Fitting a nanobody to a Streptomyces minor tail protein

The surface this nanobody covered on its target, a minor tail protein from Streptomyces, was a patch of strands and adjoining loops. It was rich in serine, threonine and glycine, with hydrophobic side chains scattered among them.

Target sequence: MTFAPRLWVVGEVVSAAIMNQEIRDQFNSMFDVWTPYTPVWTSSGTNPNLGNGTVVARYMKVGRTCRVVVRQTMGSTTTYGTGAYLWTLPFTASSAATIDYLGSARLTGTDAWFGQCVASTGGTQFSPVFPASATNTRSATQSGTVPETLAAGHVLRMSLEYQTAT

Starting nanobody sequence: QVQLVESGGALVQPGGSLRLSCAASGFTEPINTMRWYRQAPGKEREWVAGIAVGQGLTSYEDSVEGRFTISRDDARNTVYLQMNSLKPEDTAVYYCAADILESATSRYEYWGQGTQVTVSS

Computed backbone of the complex, before any changes:
Amino acid sequence: MTFAPRLWVVGEVVSAAIMNQEIRDQFNSMFDVWTPYTPVWTSSGTNPNLGNGTVVARYMKVGRTCRVVVRQTMGSTTTYGTGAYLWTLPFTASSAATIDYLGSARLTGTDAWFGQCVASTGGTQFSPVFPASATNTRSATQSGTVPETLAAGHVLRMSLEYQTAT
Amino acid sequence: QVQLVESGGALVQPGGSLRLSCAASGFTEPINTMRWYRQAPGKEREWVAGIAVGQGLTSYEDSVEGRFTISRDDARNTVYLQMNSLKPEDTAVYYCAADILESATSRYEYWGQGTQVTVSS
């Protein structure tokens, strides 16, 4: 359940049912398992297609704080398109003039790669950033060839915490 | 109705520069990505450059990186492609494309009619 505090009115009768629903269950929602969602894999170029790959993604949201985890495994029919990759967030990021949001990324392919996730203020998507290649440690947004050429069985793990617009 | 209108295509000499524009109008949903593609005679359409509107993330096909720059004017829903150090291999019809992301599971792509760029001496 999403955290949604009640508006109380003068003179209303307070029952155990109301207290449980509007106070106890609201607090308990912070301890529930994280909510599944389906991120959309997009690109600044020709969009990729997951095909028979898998994606498992979940979020937890309390007020305007949202934590997101994504695990994507490339399949034998996955196509990689062109350009730099983005995945959709479960909620729009706040556009209040604040900093970009940073998280973690890991790609397990032929090699293991460490990176960061980045989401801009007001954005609806986020991107993983890795070293550009094994011999170029400058950061680059992930693509079909960055940090290495993607293939079936490669696994991408991403996490991010951000402020939502609502 | 949704329109993408390219302009700025011309004949230029090798080493020259050209700026293409693509104006988007009639969109009722926010544009997610704006992109440039090109198609040379006898070849398949290929991606050239793109910009993710919300993040401002740009990317380029290898053969144009360092020579072409994509940018956008947020207020006008217009994307530009600044093409420098033009080569005969850059001769093509250049197309603007945009997509919208209506939901986590669906999206639609829109295309302009193209503008001709010719690089020859």

All structures and binding outcomes here were computed, and none was measured in an assay. Residues are numbered sequentially along each chain, without an antibody numbering scheme.

In the starting model, the binder's Thr33, Arg35, Tyr37, Trp47, Ser59 and Asp99 gathered around the target stretch from Ser43 to Asn47. In CDR2, the second of the binder's three recognition loops, Ala52, Gln55 and Leu57 all rested against target Leu86.

1. For the mutant carrying P30R and A104P, predicted binding improved. In CDR1, Pro30 had made no lasting contact, while Arg30 grazed target Gly122 and Thr124. In CDR3, Ala104 had only brushed target Thr38 and Val40, whereas proline settled against Val40. Its ring may have added packing and stiffened the loop, but neither replacement was tested alone. Both were carried forward.

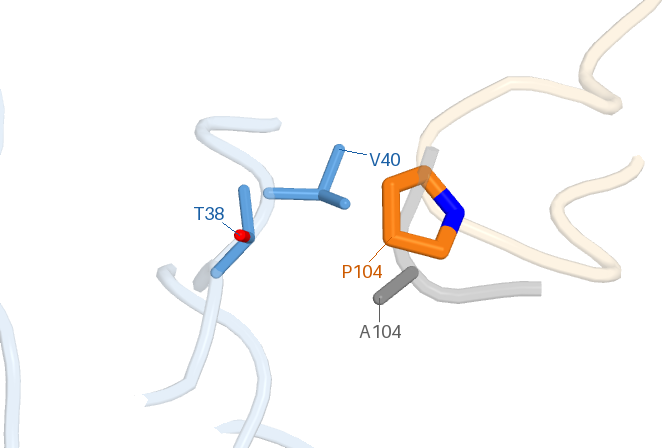
The A104P replacement near target Thr38 and Val40, with the old side chain in gray, the new one in orange and target residues in blue. Here and below, any dashes link polar atoms that lie close in one sampled model; the text goes by what most predictions agree on, which may be fewer bonds.

2. Applied together to the best design so far, N32S, T33V, Q55L and T105S were predicted to benefit binding. Binder Gln55 had leaned on target Leu86, while Leu55 nestled against Val118, Ala119, Ser120 and Phe126, a largely hydrophobic patch suited to leucine. Binder Ser105 hydrogen-bonded to the backbone of target Thr38, where threonine had found no stable partner. In CDR1, Ser32 lost asparagine's hydrogen bond to target Gln125, and Val33 kept threonine's contact with target Ser44. The leucine plausibly contributed, though the credit belonged to the set, and all four were kept.

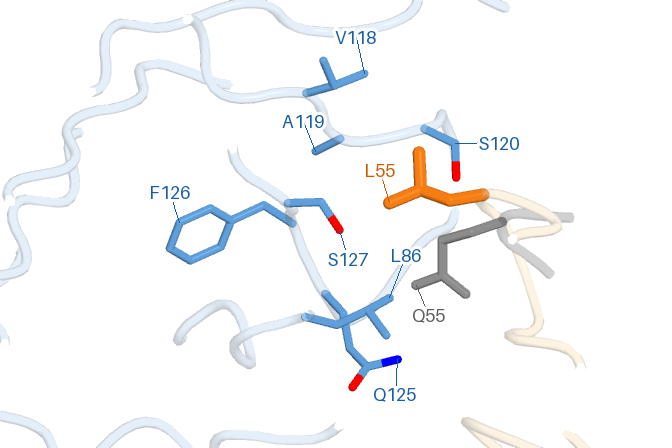
The Q55L replacement with target Leu86, Val118, Ala119, Ser120 and Phe126.

3. The combination of R30P, A52Y, L57T and R107H sent predicted affinity sharply down. Binder Ala52 had touched only target Leu86, while tyrosine also reached Ser43, Ser44 and Ala84 and formed hydrogen bonds to the target backbone. Meanwhile, binder Ser59 lost its packing and backbone bond with target Ser44, and binder Thr57 made only glancing contacts where leucine had packed. Binder Pro30 met target Thr124, and His107 stayed on target Val40. The bulky tyrosine may have displaced its neighbors, but this mutant could not separate the causes. It was dropped.

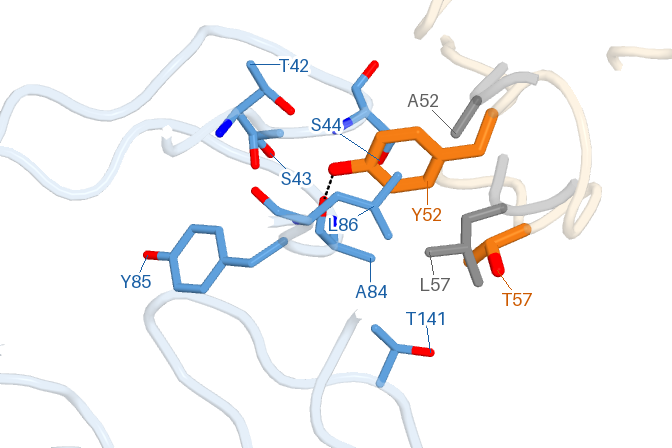
The A52Y and L57T replacements with target Ser43, Ser44, Ala84, Leu86 and Thr141.

4. As for G50H, the nanobody was predicted to bind far worse. Gly50, in CDR2, had lain just within reach of target Ser44, and with histidine there the complex could not be modelled reliably. A ring probably had too little room in that spot. Glycine stayed.

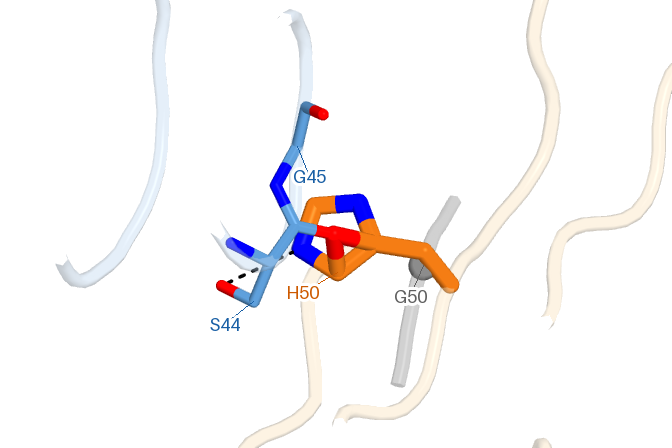
The G50H replacement beside target Ser44 and Gly45.

5. With A52F alone, predicted binding suffered badly. Like tyrosine, phenylalanine spread beyond target Leu86 to Ser43, Ser44 and Ala84. However, the binder's Trp47, Leu55 and Leu57 lost their packing against target Thr46, Phe126 and Ala84, respectively. This suggested that a large residue at position 52 gained its own contacts at the expense of the surrounding fit. Alanine was retained.

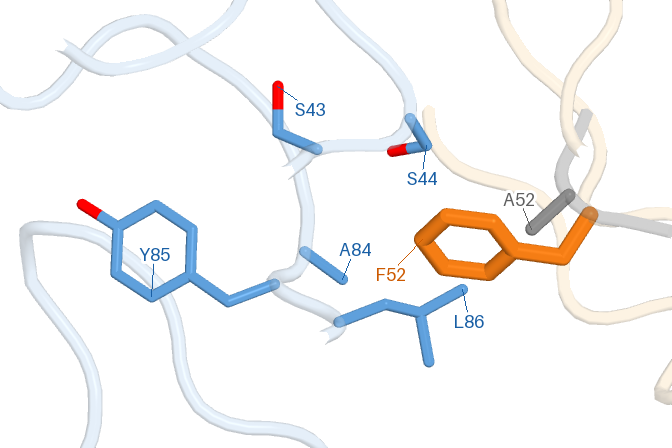
The A52F replacement among target Ser43, Ser44, Ala84 and Leu86.

6. For the mutant with L57T and R107Y, binding probably remained about the same, according to the prediction. Binder Thr57 held on to target Ala84 but gave up leucine's contacts with Leu86 and Thr141. In CDR3, Tyr107 kept arginine's contact with target Val40, added Thr42 and hydrogen-bonded to Asn47. A gain may have offset a loss, or both replacements may have mattered little. Neither was adopted.

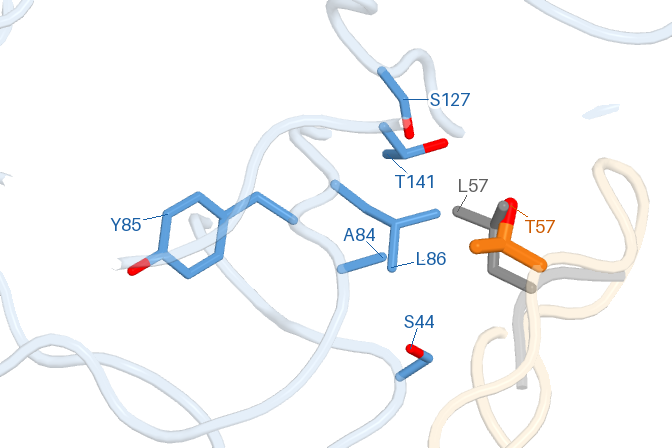
The L57T replacement with target Ala84, Leu86 and Thr141.

7. Applied to this binder, E29L was predicted to be beneficial. Neither glutamate nor leucine at this CDR1 position touched the target consistently, so direct contacts did not explain the gain. Next door, binder Arg30 gained a hydrogen bond to the backbone of target Thr121 and packing against Gly122, while binder Ile31 came to rest on target Thr124. The replacement may have shifted how the loop sat. This mutant became the best design so far.

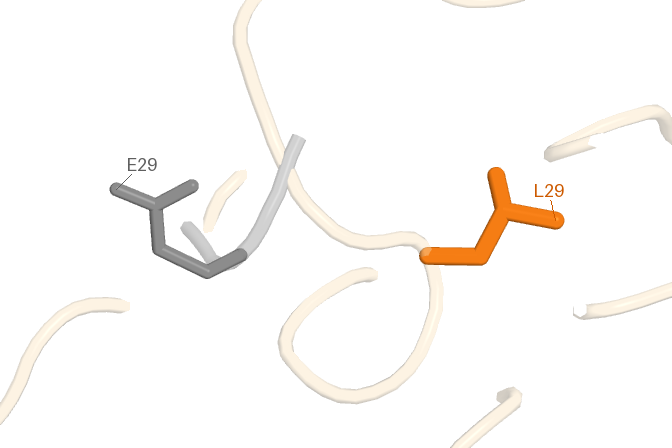
The E29L replacement, with the old binder laid onto the new pose and no target residue close enough to draw.

8. As for P104V, the nanobody ended up with weaker predicted binding. By now, binder Pro104 lay against target Tyr37 and Pro90, with a hydrogen bond from its backbone to target Thr88. Valine preserved all of this, but binder Ser103 lost its bond to the backbone of target Leu89 and its contact with Pro90. Proline restricts the backbone, and may thereby have held its neighbor in place. It stayed.

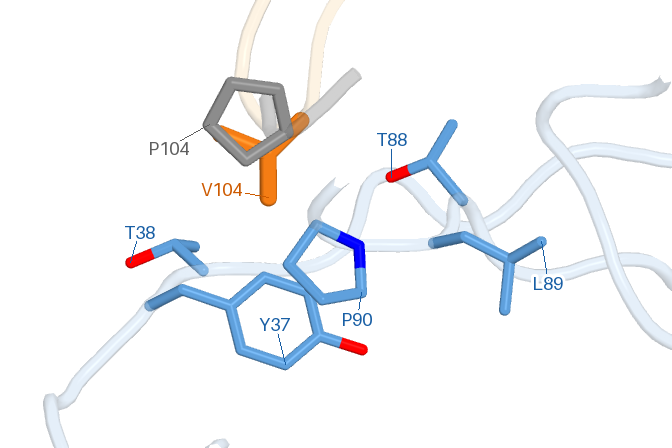
The P104V replacement with target Tyr37, Thr88, Leu89 and Pro90.

9. When R30P, A52L, L57I and R107Y came together, predicted binding suffered greatly. Binder Pro30 traded arginine's contacts with target Thr121 and Gly122 for Thr124, and binder Ile31 lost its hold on target Thr124 and Gln125. In CDR2, Leu52 added contact with target Ser44, while Ile57 kept only target Thr141. Binder Tyr107 behaved as in mutant 6. Crowding at position 52 would fit the earlier results, although a disturbed CDR1 could also have contributed. None was kept.

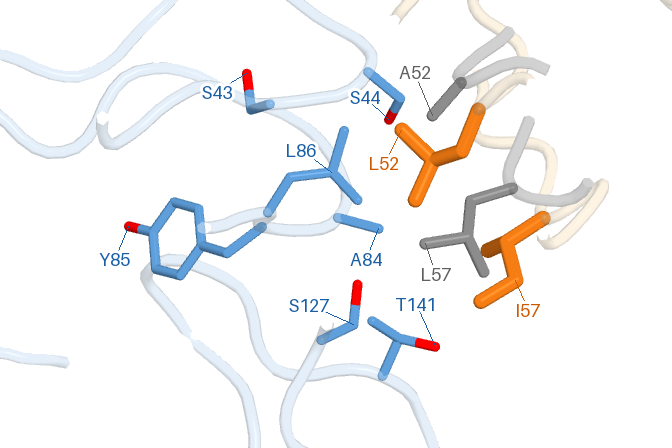
The L57I and A52L replacements with target Ser44, Ala84, Leu86 and Thr141.

10. For the S32H mutant, modelled binding deteriorated. Binder Ser32 had merely skimmed target Gln125, whereas histidine hydrogen-bonded to Thr42 and Gln125 and pressed against both, as well as Leu86. Yet the contacts that binder Arg30 and Ile31 had gained in mutant 7 disappeared. Accommodating the ring seemed to pull the rest of CDR1 out of position. Serine was retained.

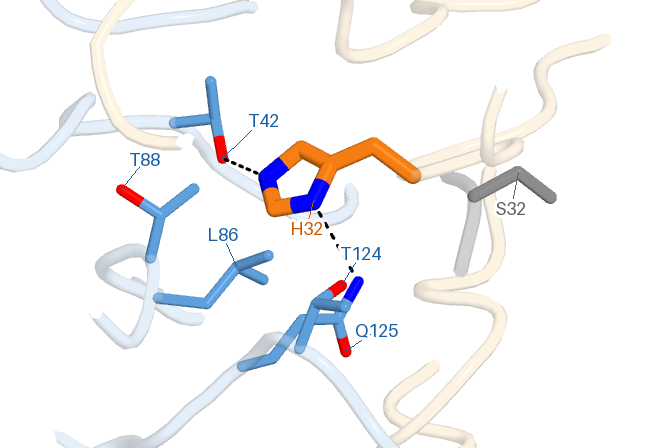
The S32H replacement with target Thr42, Leu86, Thr124 and Gln125.

11. Applied as a group, S32H, G50E, L101F and S105L were predicted to be highly detrimental. Binder Leu101 had sat against target Thr42, Thr88 and Gln125, but the mutant gave no dependable bound structure from which to read new contacts. The same had happened with G50H, making the loss of binder Gly50 a reasonable suspect, though S32H had also hurt on its own. The group was discarded.

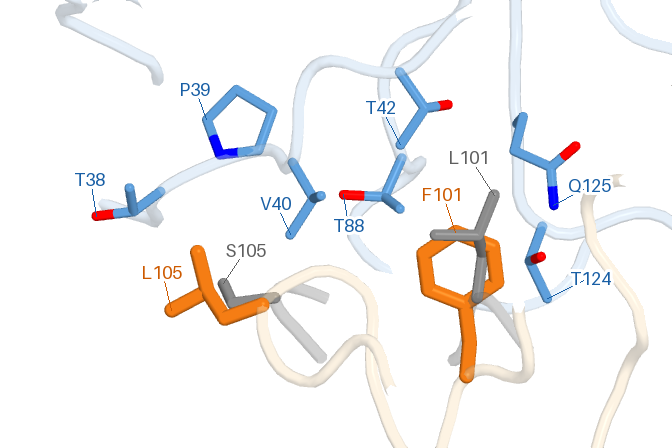
The L101F and S105L replacements, with the mutant laid onto the earlier design's pose near target Thr38, Thr42, Thr88 and Gln125.

12. The pairing of S59N and S105L brought a steep fall in predicted affinity. Binder Ser59 had hydrogen-bonded to the side chain of target Ser44 and the backbone of Ser44 and Gly45. Asparagine lay against target Ser44 and Gly83 without those bonds. Likewise, binder Leu105 touched target Thr38 but lost serine's bond to its backbone. Small hydroxyl groups appeared to suit these backbone partners, though the blame could not be divided. Both serines stayed.

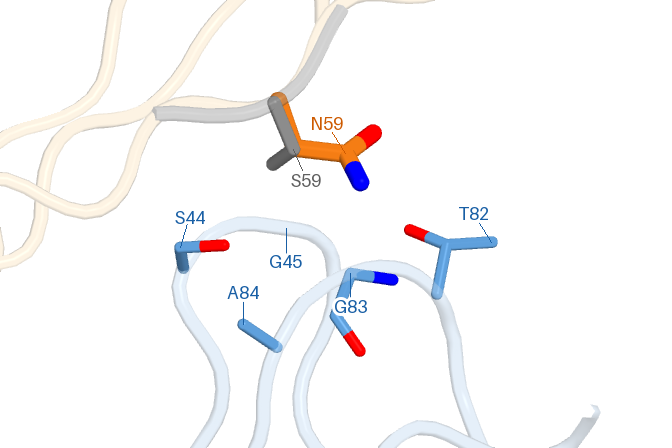
The S59N replacement with target Ser44, Gly45 and Gly83.

13. As for R30N, the nanobody was expected to bind about as well as before. Arginine had hydrogen-bonded to the backbone of target Thr121, and asparagine bonded to that of Gly122 instead. A polar group able to reach this loop apparently sufficed, without a positive charge. The best design so far kept Arg30.

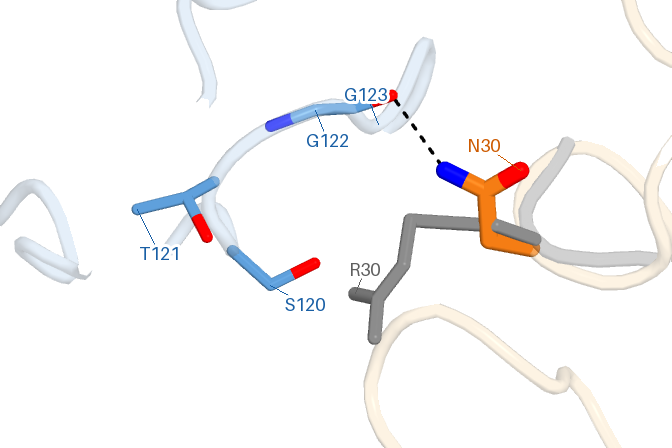
The R30N replacement beside target Ser120, Thr121, Gly122 and Gly123.

14. In the case of V33T with S105R, computed binding suffered. Binder Thr33 rested on target Ser44 as valine had, but Arg105 lost serine's bond to target Thr38 and found no lasting substitute. Binder Ile31 also lost its backbone hydrogen bond to target Gln125. The missing serine bond offered an explanation consistent with mutant 12, although again it was not isolated. Neither replacement was kept.

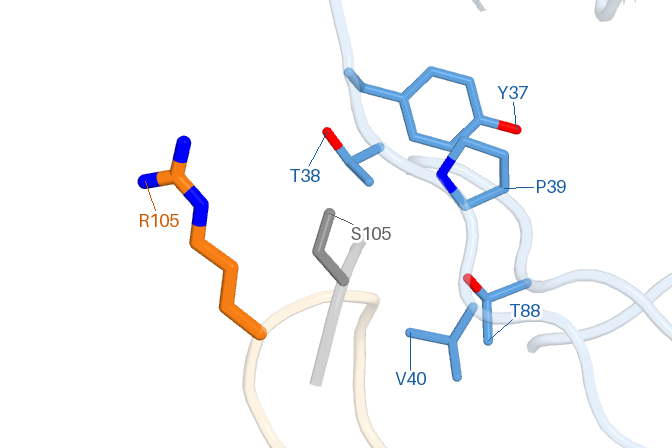
The S105R replacement with target Tyr37, Thr38, Pro39 and Val40.

15. For the R107L mutant, predicted binding persisted essentially unchanged. Leucine lay against target Val40 just as arginine had, suggesting that this contact relied on the hydrocarbon part of the side chain more than on its charge. Binder Arg107 stayed.

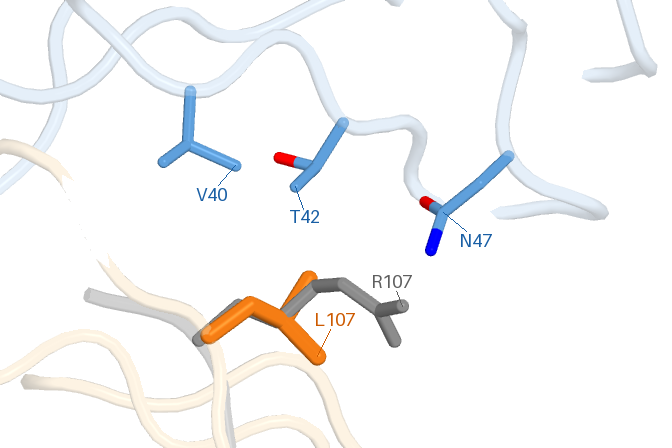
The R107L replacement with target Val40, Thr42 and Asn47.

The best design overall was mutant 7, which carried E29L, P30R, N32S, T33V, Q55L, A104P and T105S. It was predicted to bind far better than the starting nanobody, and its interface was modelled with confidence.

Final sequence: QVQLVESGGALVQPGGSLRLSCAASGFTLRISVMRWYRQAPGKEREWVAGIAVGLGLTSYEDSVEGRFTISRDDARNTVYLQMNSLKPEDTAVYYCAADILESPSSRYEYWGQGTQVTVSS

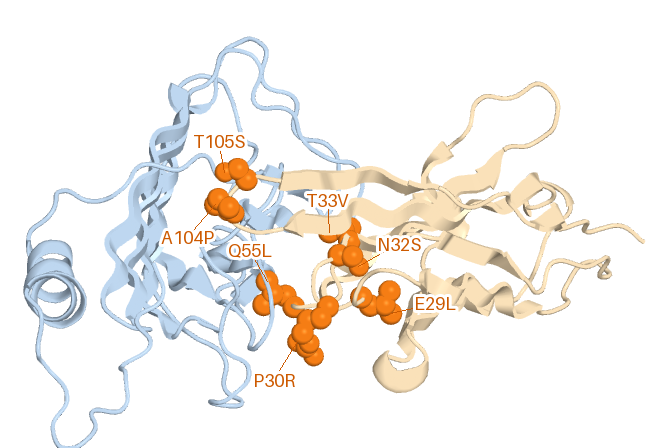
The whole final complex, with the target in pale blue, the binder in pale orange and side chains that differ from the start as orange spheres.

Against this target, the predictions favored polar side chains that reached exposed backbone. Binder Arg35 and Ser59 did this along target Ser43 to Gly45, Ser105 at target Thr38, and arginine or asparagine at position 30 near target Gly122. Hydrophobic packing came from the binder's Ile31, Trp47, Leu55, Leu57 and Leu101, with Leu55 on the patch around target Val118 and Phe126. Single replacements favored leucine over glutamate at binder position 29 and proline over valine at 104, perhaps through loop shape, while 107 accepted either arginine or leucine.

The predictions also favored keeping binder Ser32, Gly50 and Ala52 small, and disfavored combinations that removed the hydroxyl of Ser59 or Ser105. Bulk at positions 32, 50 and 52 was the clearest thing to avoid: even when a larger side chain made more contacts of its own, its neighbors lost some of theirs and predicted binding fell.